Student: An aspartate sits on a loop of our target, a MmcQ/YjbR family DNA-binding protein from Bacteroidota, surrounded by nanobody side chains.

The target: MNIEEAREYCLSLKNVTECFPFDDVSLVFKVEGKMFLLLPLDTVEPCVSLKCSTDYIEDLRERYMAVEGAWHFNKKYWNTIYLDRDMPDSEIKHWIHHSYREVIAKLPKKIREAYENE

The starting nanobody: EVQLVESGGGLVQPGGSLRLSCAASGFTINPNSIIGWVRRAPGKGEELVARLVLIISLTSYADSVKGRFTISADISKNTAYLQMNSLRVEDTAVYYCARYTLRGPPRHKPEKYWGQGTLVTVSS

Co-folded model of the target and the binder:
Amino acid sequence: MNIEEAREYCLSLKNVTECFPFDDVSLVFKVEGKMFLLLPLDTVEPCVSLKCSTDYIEDLRERYMAVEGAWHFNKKYWNTIYLDRDMPDSEIKHWIHHSYREVIAKLPKKIREAYENE
Amino acid sequence: EVQLVESGGGLVQPGGSLRLSCAASGFTINPNSIIGWVRRAPGKGEELVARLVLIISLTSYADSVKGRFTISADISKNTAYLQMNSLRVEDTAVYYCARYTLRGPPRHKPEKYWGQGTLVTVSS
């Protein structure tokens, strides 16, 4: 998967916006104002940082060379996934969507109801 | 030697237009390039006024220049441009072309460098 495909997939999700809140080259994707994915545009090796449930976060780091703890975020909740290593594109999309769902799960019930079929 | 050379600055009246050029040498502007225009006005810090991310065809602008400035690049000429229309006195600054270098691990801070700049003076 390349950065263009990763961006396109993020934007295909309901009510996703993109911005540069940290620096000039790190693209952030948000839902309901909450960040669920960071995509640096200036790395030699393409990667994303995203939220992951504590149920899976360590297992993914053990199973995949593509997965490590995120450097600039709380490693308890955030993984970095390299897009061109040992994780298939379909599973990368799964973990992007998982991050989106993890962020939504923390929202008030009234807001969460809009995403029941997402 | 890696260089960015800005040109096209000068004195212009409010409402006028200028086109800035940024000639790159020692490296090639390519689809992975990220290019910006940064300005520094007297007594102010630097402001990123325009950004071009070629690989995803993304352009973005500071609110202060949106609708008036247009960033572009011509890969065949190894040159980036800033078209500045409807210029205001507040646009008076030294304008720098910035290029972001690719970083290895994402743990490193983004690095950029720019040339000597070109002065734009908007005055009646």
């Amino acid at each position: 998967m390349n950065i263009e495909e990763a961006r396109e997939y993020c934007l295909s999700l309901k009510n996703v916006t993109e911005c540069f809140p940290f620096d000039d080259v790190s693209l952030v994707f948000k839902v309901e104002g909450k960040m669920f994915l960071l995509l640096p545009l200036d790395t030699v090796e393409p990667c994303v940082s995203l939220k992951c449930s504590t149920d899976y976060i360590e297992d993914l780091r053990e199973r995949y060379m593509a997965v490590e703890g995120a450097w600039h975020f709380n490693k308890k909740y955030w993984n970095t996934i390299y897009l061109d290593r040992d994780m298939p594109d379909s599973e990368i999309k799964h973990w992007i969507h998982h991050s989106y769902r993890e962020v939504i799960a923390k929202l008030p019930k009234k807001i969460r109801e809009a995403y029941e079929n997402e | 030697e890696v260089q960015l050379v800005e040109s096209g600055g000068g004195l212009v009246q409010p409402g006028g237009s200028l086109r800035l050029s940024c000639a790159a040498s020692g490296f090639t502007i390519n689809p992975n390039s990220i290019i910006g225009w940064v300005r520094r006005a007297p007594g102010k810090g630097e402001e990123l006024v325009a950004r071009l991310v070629l690989i995803i065809s993304l352009t973005s602008y500071a609110d202060s220049v949106k609708g008036r400035f247009t960033i572009s690049a011509d890969i065949s000429k190894n040159t980036a441009y800033l078209q500045m229309n409807s210029l205001r006195v507040e646009d008076t600054a030294v304008y720098y072309c910035a290029r972001y270098t690719l970083r290895g691990p994402p743990r490193h801070k983004p690095e950029k460098y720019w040339g000597q700049g070109t002065l734009v003076t908007v005055s009646s």

Which residue is it?

Tutor: Target Asp24, numbering each chain sequentially rather than by an antibody scheme. All structures and effects here are computed predictions, not measurements.

Student: In the binder's CDR2, Arg51 touches target Phe20 and holds Asp24 by a salt bridge and a hydrogen bond to its backbone. Binder Ile56 meets target Glu4, Arg7 and Leu41. Is Arg51Tyr with Ile56Val bad news?

Tutor: Yes, very bad news for predicted binding, with no reliable pose. Losing the positive charge may matter, but the edits aren't separated.

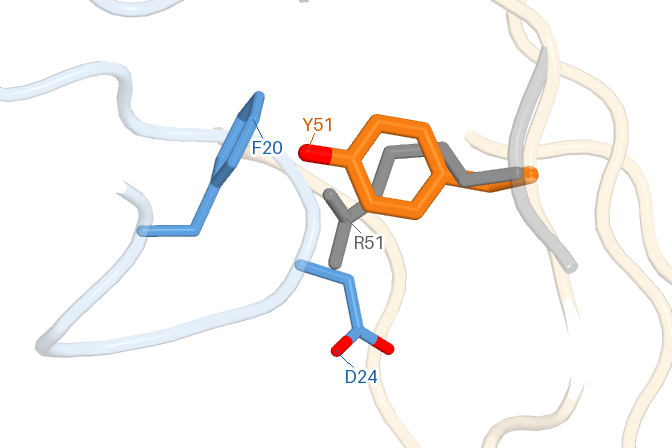
Arg51Tyr on the earlier pose near Phe20 and Asp24, with the old side chain gray, the new orange and target residues blue. Here and below, any dashes link polar atoms that lie close in one sampled model; the text goes by what most predictions agree on, which may be fewer bonds.

Student: Lys112, in the binder's CDR3, forms a salt bridge with target Asp24. Would binding be better or worse after Lys112Tyr?

Tutor: Far worse, the model suggests. Placement becomes uncertain, probably because neutral tyrosine cannot replace that charge pairing.

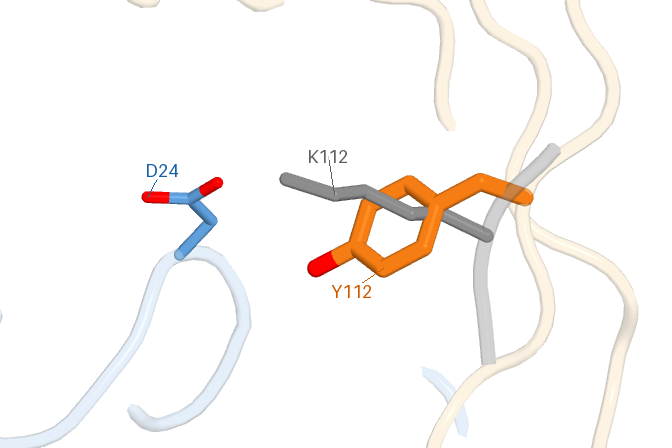
Lys112Tyr beside target Asp24.

Student: CDR3's Arg103 hydrogen-bonds to target Ser26, pairs backbones with Asp42 and Val44, touches Thr43 and salt-bridges Asp42. True or false: Arg103His strengthens binding.

Tutor: False; predicted binding gets much weaker, without a convincing complex. Histidine likely lacks the reach and charge for that network.

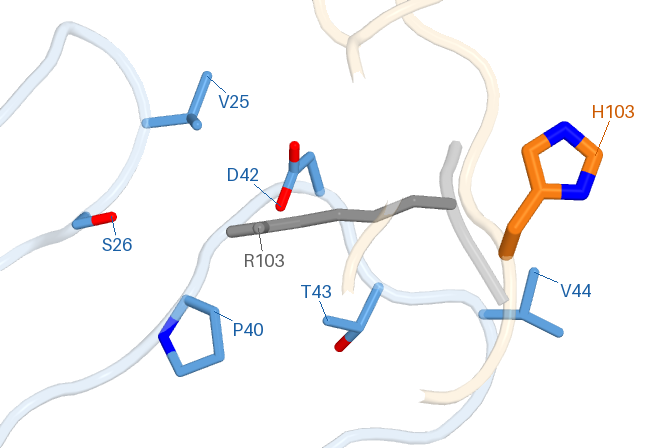
Arg103His among target Ser26, Asp42, Thr43 and Val44.

Student: Binder Ile56 lies against target Glu4, Arg7 and Leu41, and CDR3's Leu102 against Asp42. Is binding impaired by Ile56Leu with Leu102Lys?

Tutor: Not at all; it's predicted to improve, making this mutant the current lead. Both keep their contacts, while Leu56 adds target Ile3 and Lys102 hydrogen-bonds to Leu41's backbone. Extra packing or a positive charge near Asp42 could be responsible.

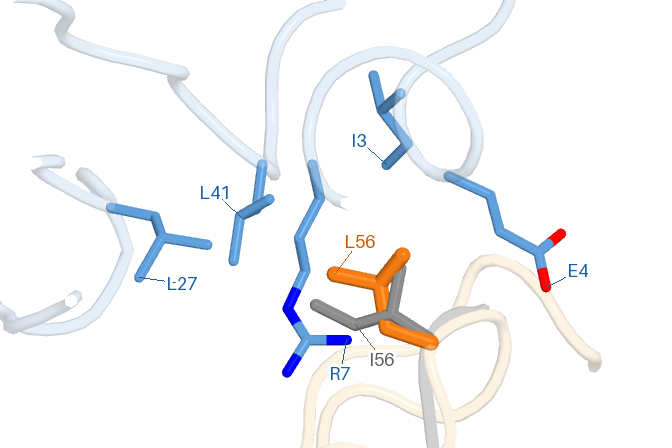
Ile56Leu among target Ile3, Glu4, Arg7 and Leu41.

Student: Lys102 now has that hydrogen bond, and CDR3's Pro110 rests on target Val25. Is Lys102Leu with Pro110Gly bad news?

Tutor: Yes, modelled binding falls sharply, and no clear pose emerges. Losing the bond while loosening the loop may be too much together.

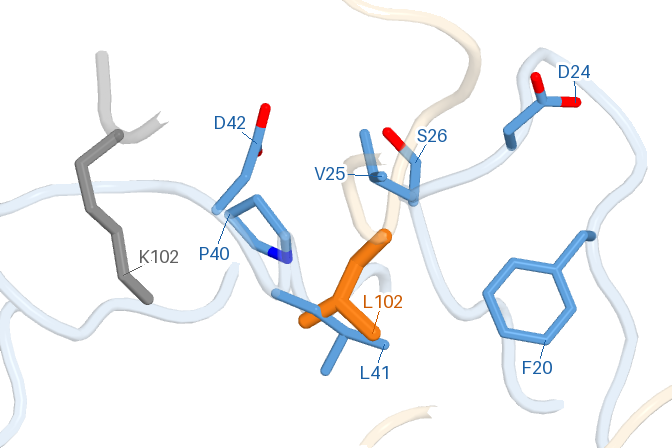
Lys102Leu on the earlier pose, near target Leu41 and Asp42.

Student: Binder Arg51 contacts target Phe20 and Asp24, and CDR2's Val53 touches Leu41. Better or worse after Arg51Ser with Val53Ile?

Tutor: Much worse in the prediction, with no dependable placement. Serine may be too short to reach Asp24's backbone, or isoleucine may crowd Leu41.

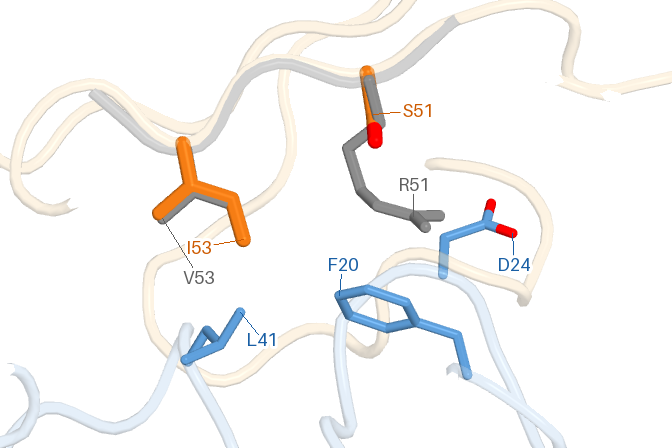
Arg51Ser and Val53Ile on the earlier pose, near target Phe20, Asp24 and Leu41.

Student: CDR3's Pro106 nestles against target Thr43, Cys47 and Trp71, and Pro110 against Val25. True or false: Pro106Gln with Pro110Lys strengthens binding.

Tutor: False; expected binding is far weaker and the pose unresolved. Prolines offer rigidity and compact nonpolar surfaces, which these flexible polar replacements probably cannot supply.

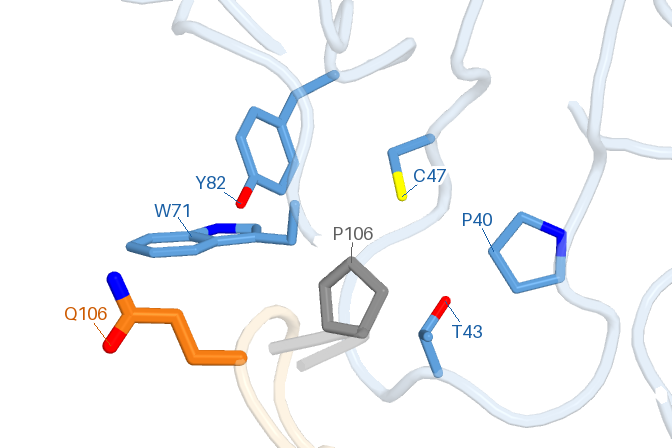
Pro106Gln on the earlier pose, near target Thr43, Cys47 and Trp71.

Student: CDR2's Ile55 touches target Ile3. Is binding impaired by Ile55Tyr?

Tutor: Yes, severely, according to the model, which cannot settle on a pose. Perhaps a broad, rigid ring fits poorly against that helix.

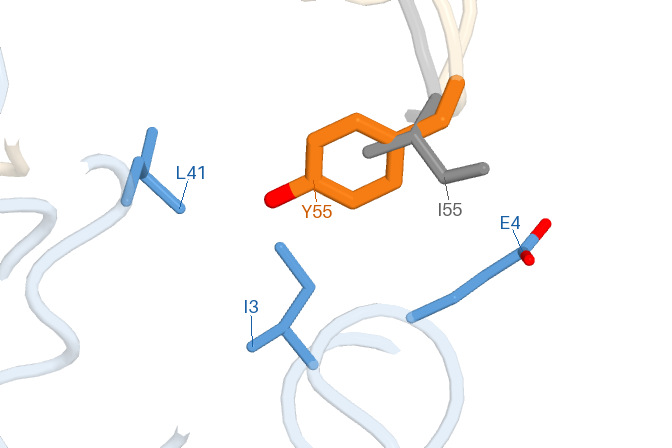
Ile55Tyr on the earlier pose, near target Ile3, Glu4 and Leu41.

Student: CDR1's Ile34 sits against target Val25, Leu41 and Asp42. Is Ile34Asn bad news?

Tutor: Yes, a large predicted loss, leaving no trustworthy pose. A polar amide seems ill suited to the greasy surface of Val25 and Leu41.

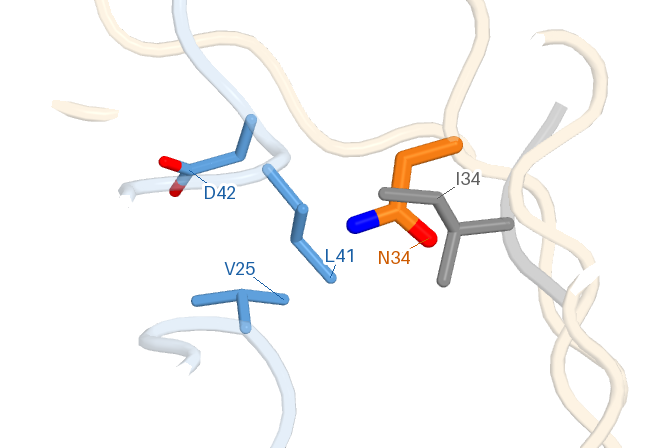
Ile34Asn beside target Val25, Leu41 and Asp42.

Student: CDR3's Arg107 leans on target Trp71. Better or worse after Arg107Met?

Tutor: Worse, as modelled. Methionine only grazes target Ser26 and His72. Aromatic rings attract positive groups, which may explain the preference for arginine.

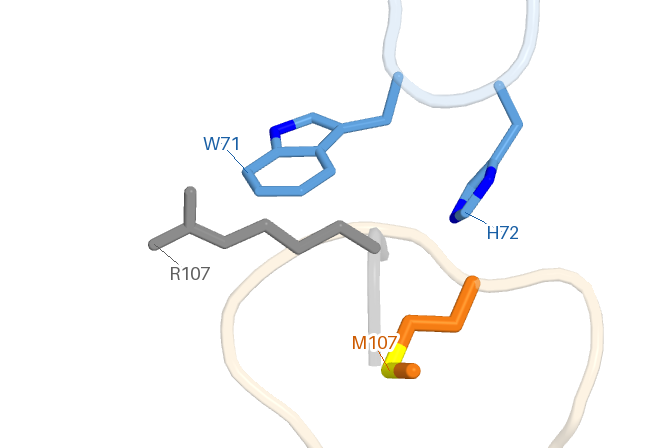
Arg107Met near target Trp71 and His72.

Student: CDR3's Tyr100 hydrogen-bonds to target Asp24 and, like Pro110, touches Val25. True or false: Tyr100Phe with Pro110Gly strengthens binding.

Tutor: False; computed binding drops steeply, with no credible pose. Phenylalanine lacks the bonding hydroxyl, and glycine may add unwanted flexibility.

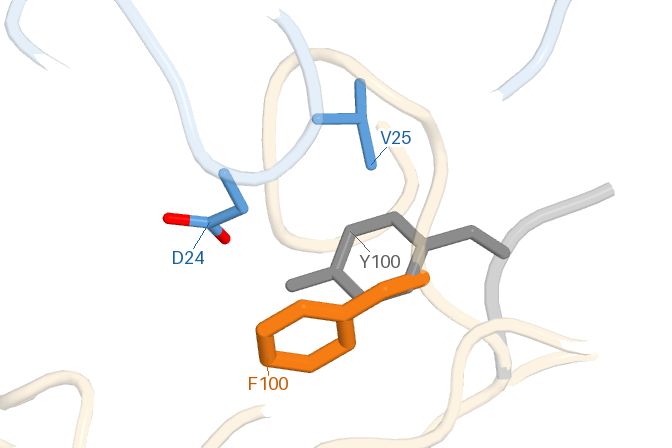
Tyr100Phe on the earlier pose, near target Asp24 and Val25.

Student: Binder Tyr100 bonds to target Asp24, while Lys102 bonds to Leu41's backbone and touches Asp42. Is binding impaired by Tyr100Phe with Lys102Arg?

Tutor: Yes, heavily impaired in the prediction, and the placement is doubtful. The missing hydroxyl is again a suspect, though arginine's bulk could contribute.

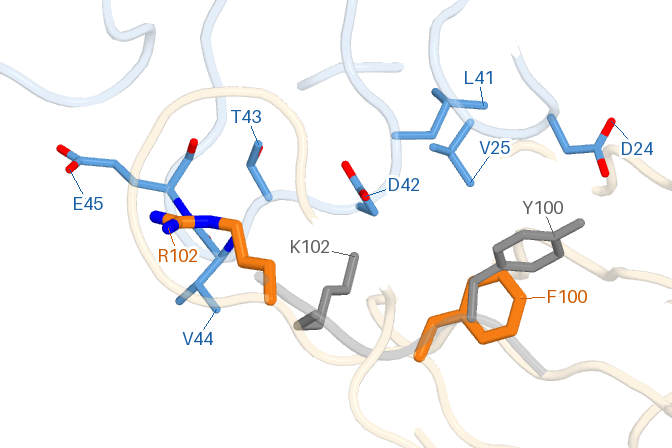
Lys102Arg and Tyr100Phe near target Asp24, Val25, Leu41 and Asp42.

Student: Binder Arg51 still meets target Phe20 and Asp24, and Val53 meets Leu41. Is Arg51Lys with Val53Glu bad news?

Tutor: Yes, predicted binding is far poorer, without a settled pose. Lysine keeps the charge but may miss arginine's bonding geometry, and glutamate probably suits nonpolar Leu41 badly.

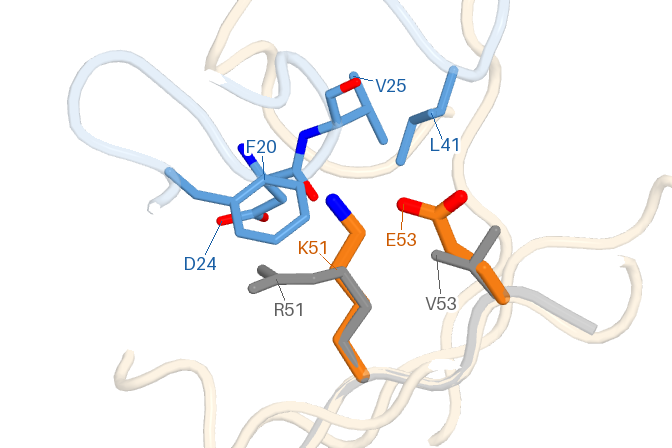
Arg51Lys and Val53Glu on the earlier pose, near target Phe20, Asp24 and Leu41.

Student: Binder Ile55 rests on target Ile3. Better or worse after Ile55Arg?

Tutor: Better, by prediction, so it joins the current lead. Arg55 keeps the Ile3 contact and salt-bridges target Glu4, although binder Pro106 loses Thr43. Its flexible stem likely provides packing while its tip pairs with the acid.

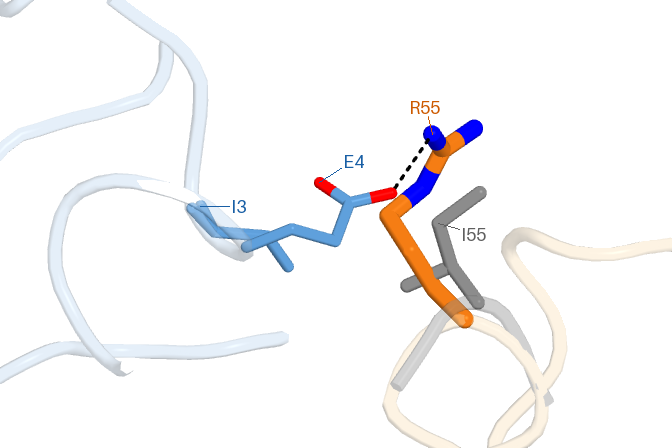
Ile55Arg beside target Ile3 and Glu4.

Student: Arg55 has that bridge, and binder Pro110 now touches target Asp23 and Val25. True or false: Arg55Ile with Pro110Gly strengthens binding.

Tutor: False; modelled binding weakens. Ile55 touches Ile3 and Glu4 without the bridge, and Gly110 merely brushes target Asp42. Undoing the helpful arginine probably contributes; glycine's share is unclear.

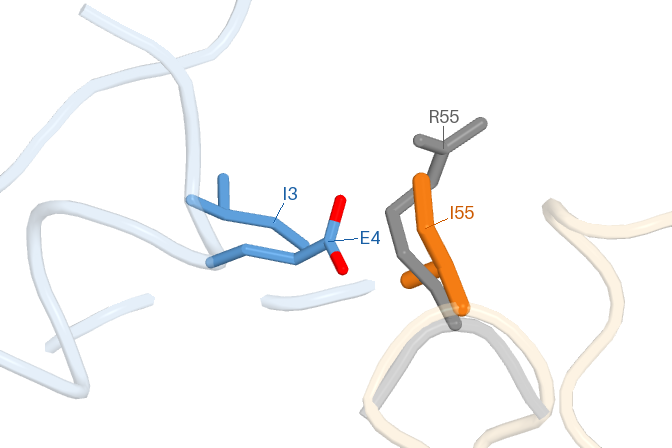
Arg55Ile beside target Ile3 and Glu4.

Student: CDR1's Pro31 has no consistent target contact, and CDR3's Thr101 only skims target Asp42. Is binding impaired by Pro31Arg with Thr101Val?

Tutor: Not at all; predicted binding is enhanced, and both edits enter the current lead. Arg31 salt-bridges target Glu4, while Val101 still skims Asp42. The bridge is a plausible cause, but neither edit appears alone.

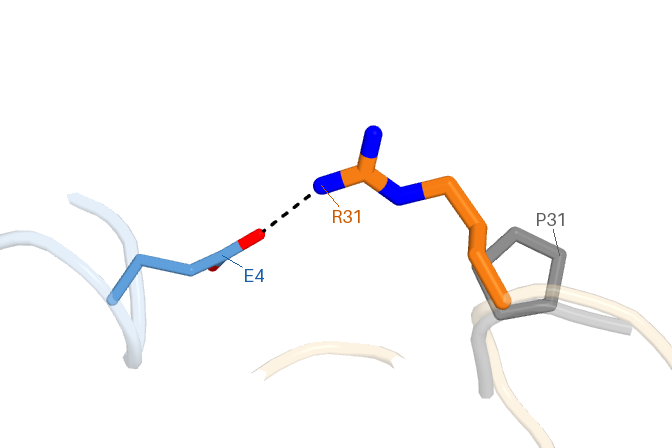
Pro31Arg beside target Glu4.

Student: Binder Tyr100 lies against target Asp24 and Val25, hydrogen-bonding to the former. Is Tyr100His bad news?

Tutor: Yes, the computed loss is large. His100 touches both but loses the bond, probably because it is shorter. Binder Pro106 also loses target Cys47, and Pro110 loses Asp23, although Arg51 regains its Asp24 salt bridge.

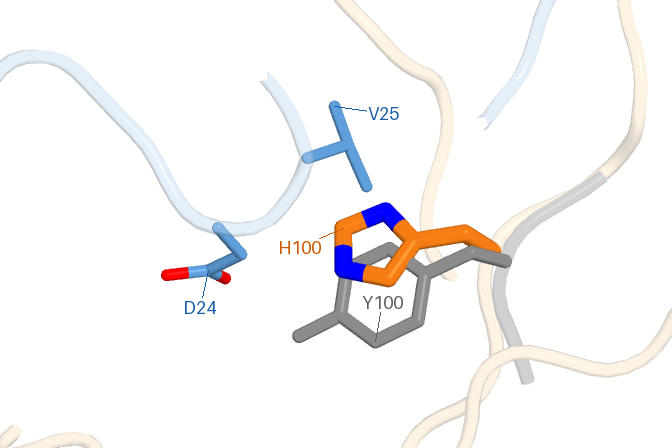
Tyr100His beside target Asp24 and Val25.

Student: CDR2's Leu58 presses against target Phe20. Better or worse after Leu58Glu?

Tutor: Far worse, the prediction says, with no reliable arrangement. Burying a carboxylate against a nonpolar ring is probably costly.

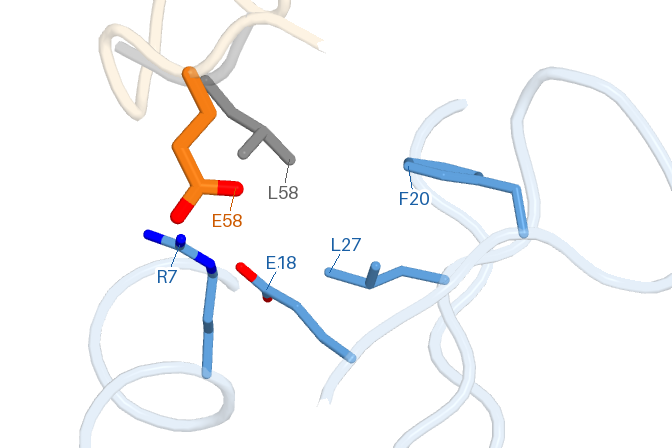
Leu58Glu on the earlier pose, near target Arg7, Glu18, Phe20 and Leu27.

Student: Which design comes out best overall?

Tutor: The current lead, carrying Pro31Arg, Ile55Arg, Ile56Leu, Thr101Val and Leu102Lys. It is predicted to bind far better than the start, with a confidently modelled interface.

Its sequence: EVQLVESGGGLVQPGGSLRLSCAASGFTINRNSIIGWVRRAPGKGEELVARLVLRLSLTSYADSVKGRFTISADISKNTAYLQMNSLRVEDTAVYYCARYVKRGPPRHKPEKYWGQGTLVTVSS

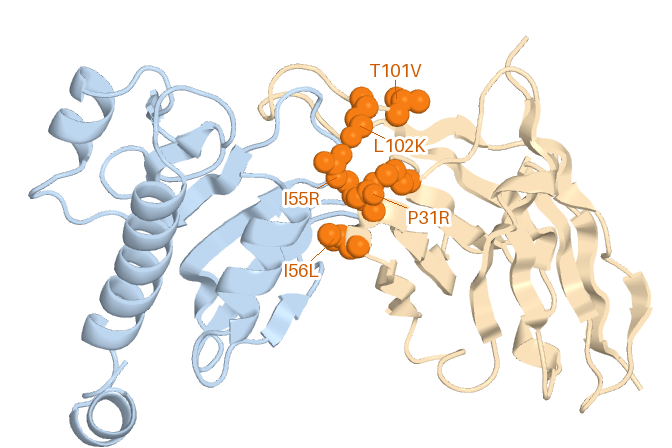
The final complex, with the target pale blue, the binder pale orange and side chains differing from the start as orange spheres.

Student: What does this target want from a binder?

Tutor: The predictions favor positive charges and hydrogen-bond donors facing its acids: binder Arg51, Tyr100 and Lys112 around target Asp24, Lys102 and Arg103 at Asp42, and Arg31 and Arg55 at Glu4.

They also favor nonpolar packing: binder Ile34, Val53 and Leu56 around target Leu41, Leu58 on Phe20, and Pro110 on Val25. Target Trp71 is best met by binder Pro106 and Arg107. Some of these preferences rest only on paired edits.

They disfavor polar or acidic replacements at binder positions 34 and 58, tyrosine at 55, losing the hydroxyl at 100, and giving up the long positive side chains at 103, 107 and 112.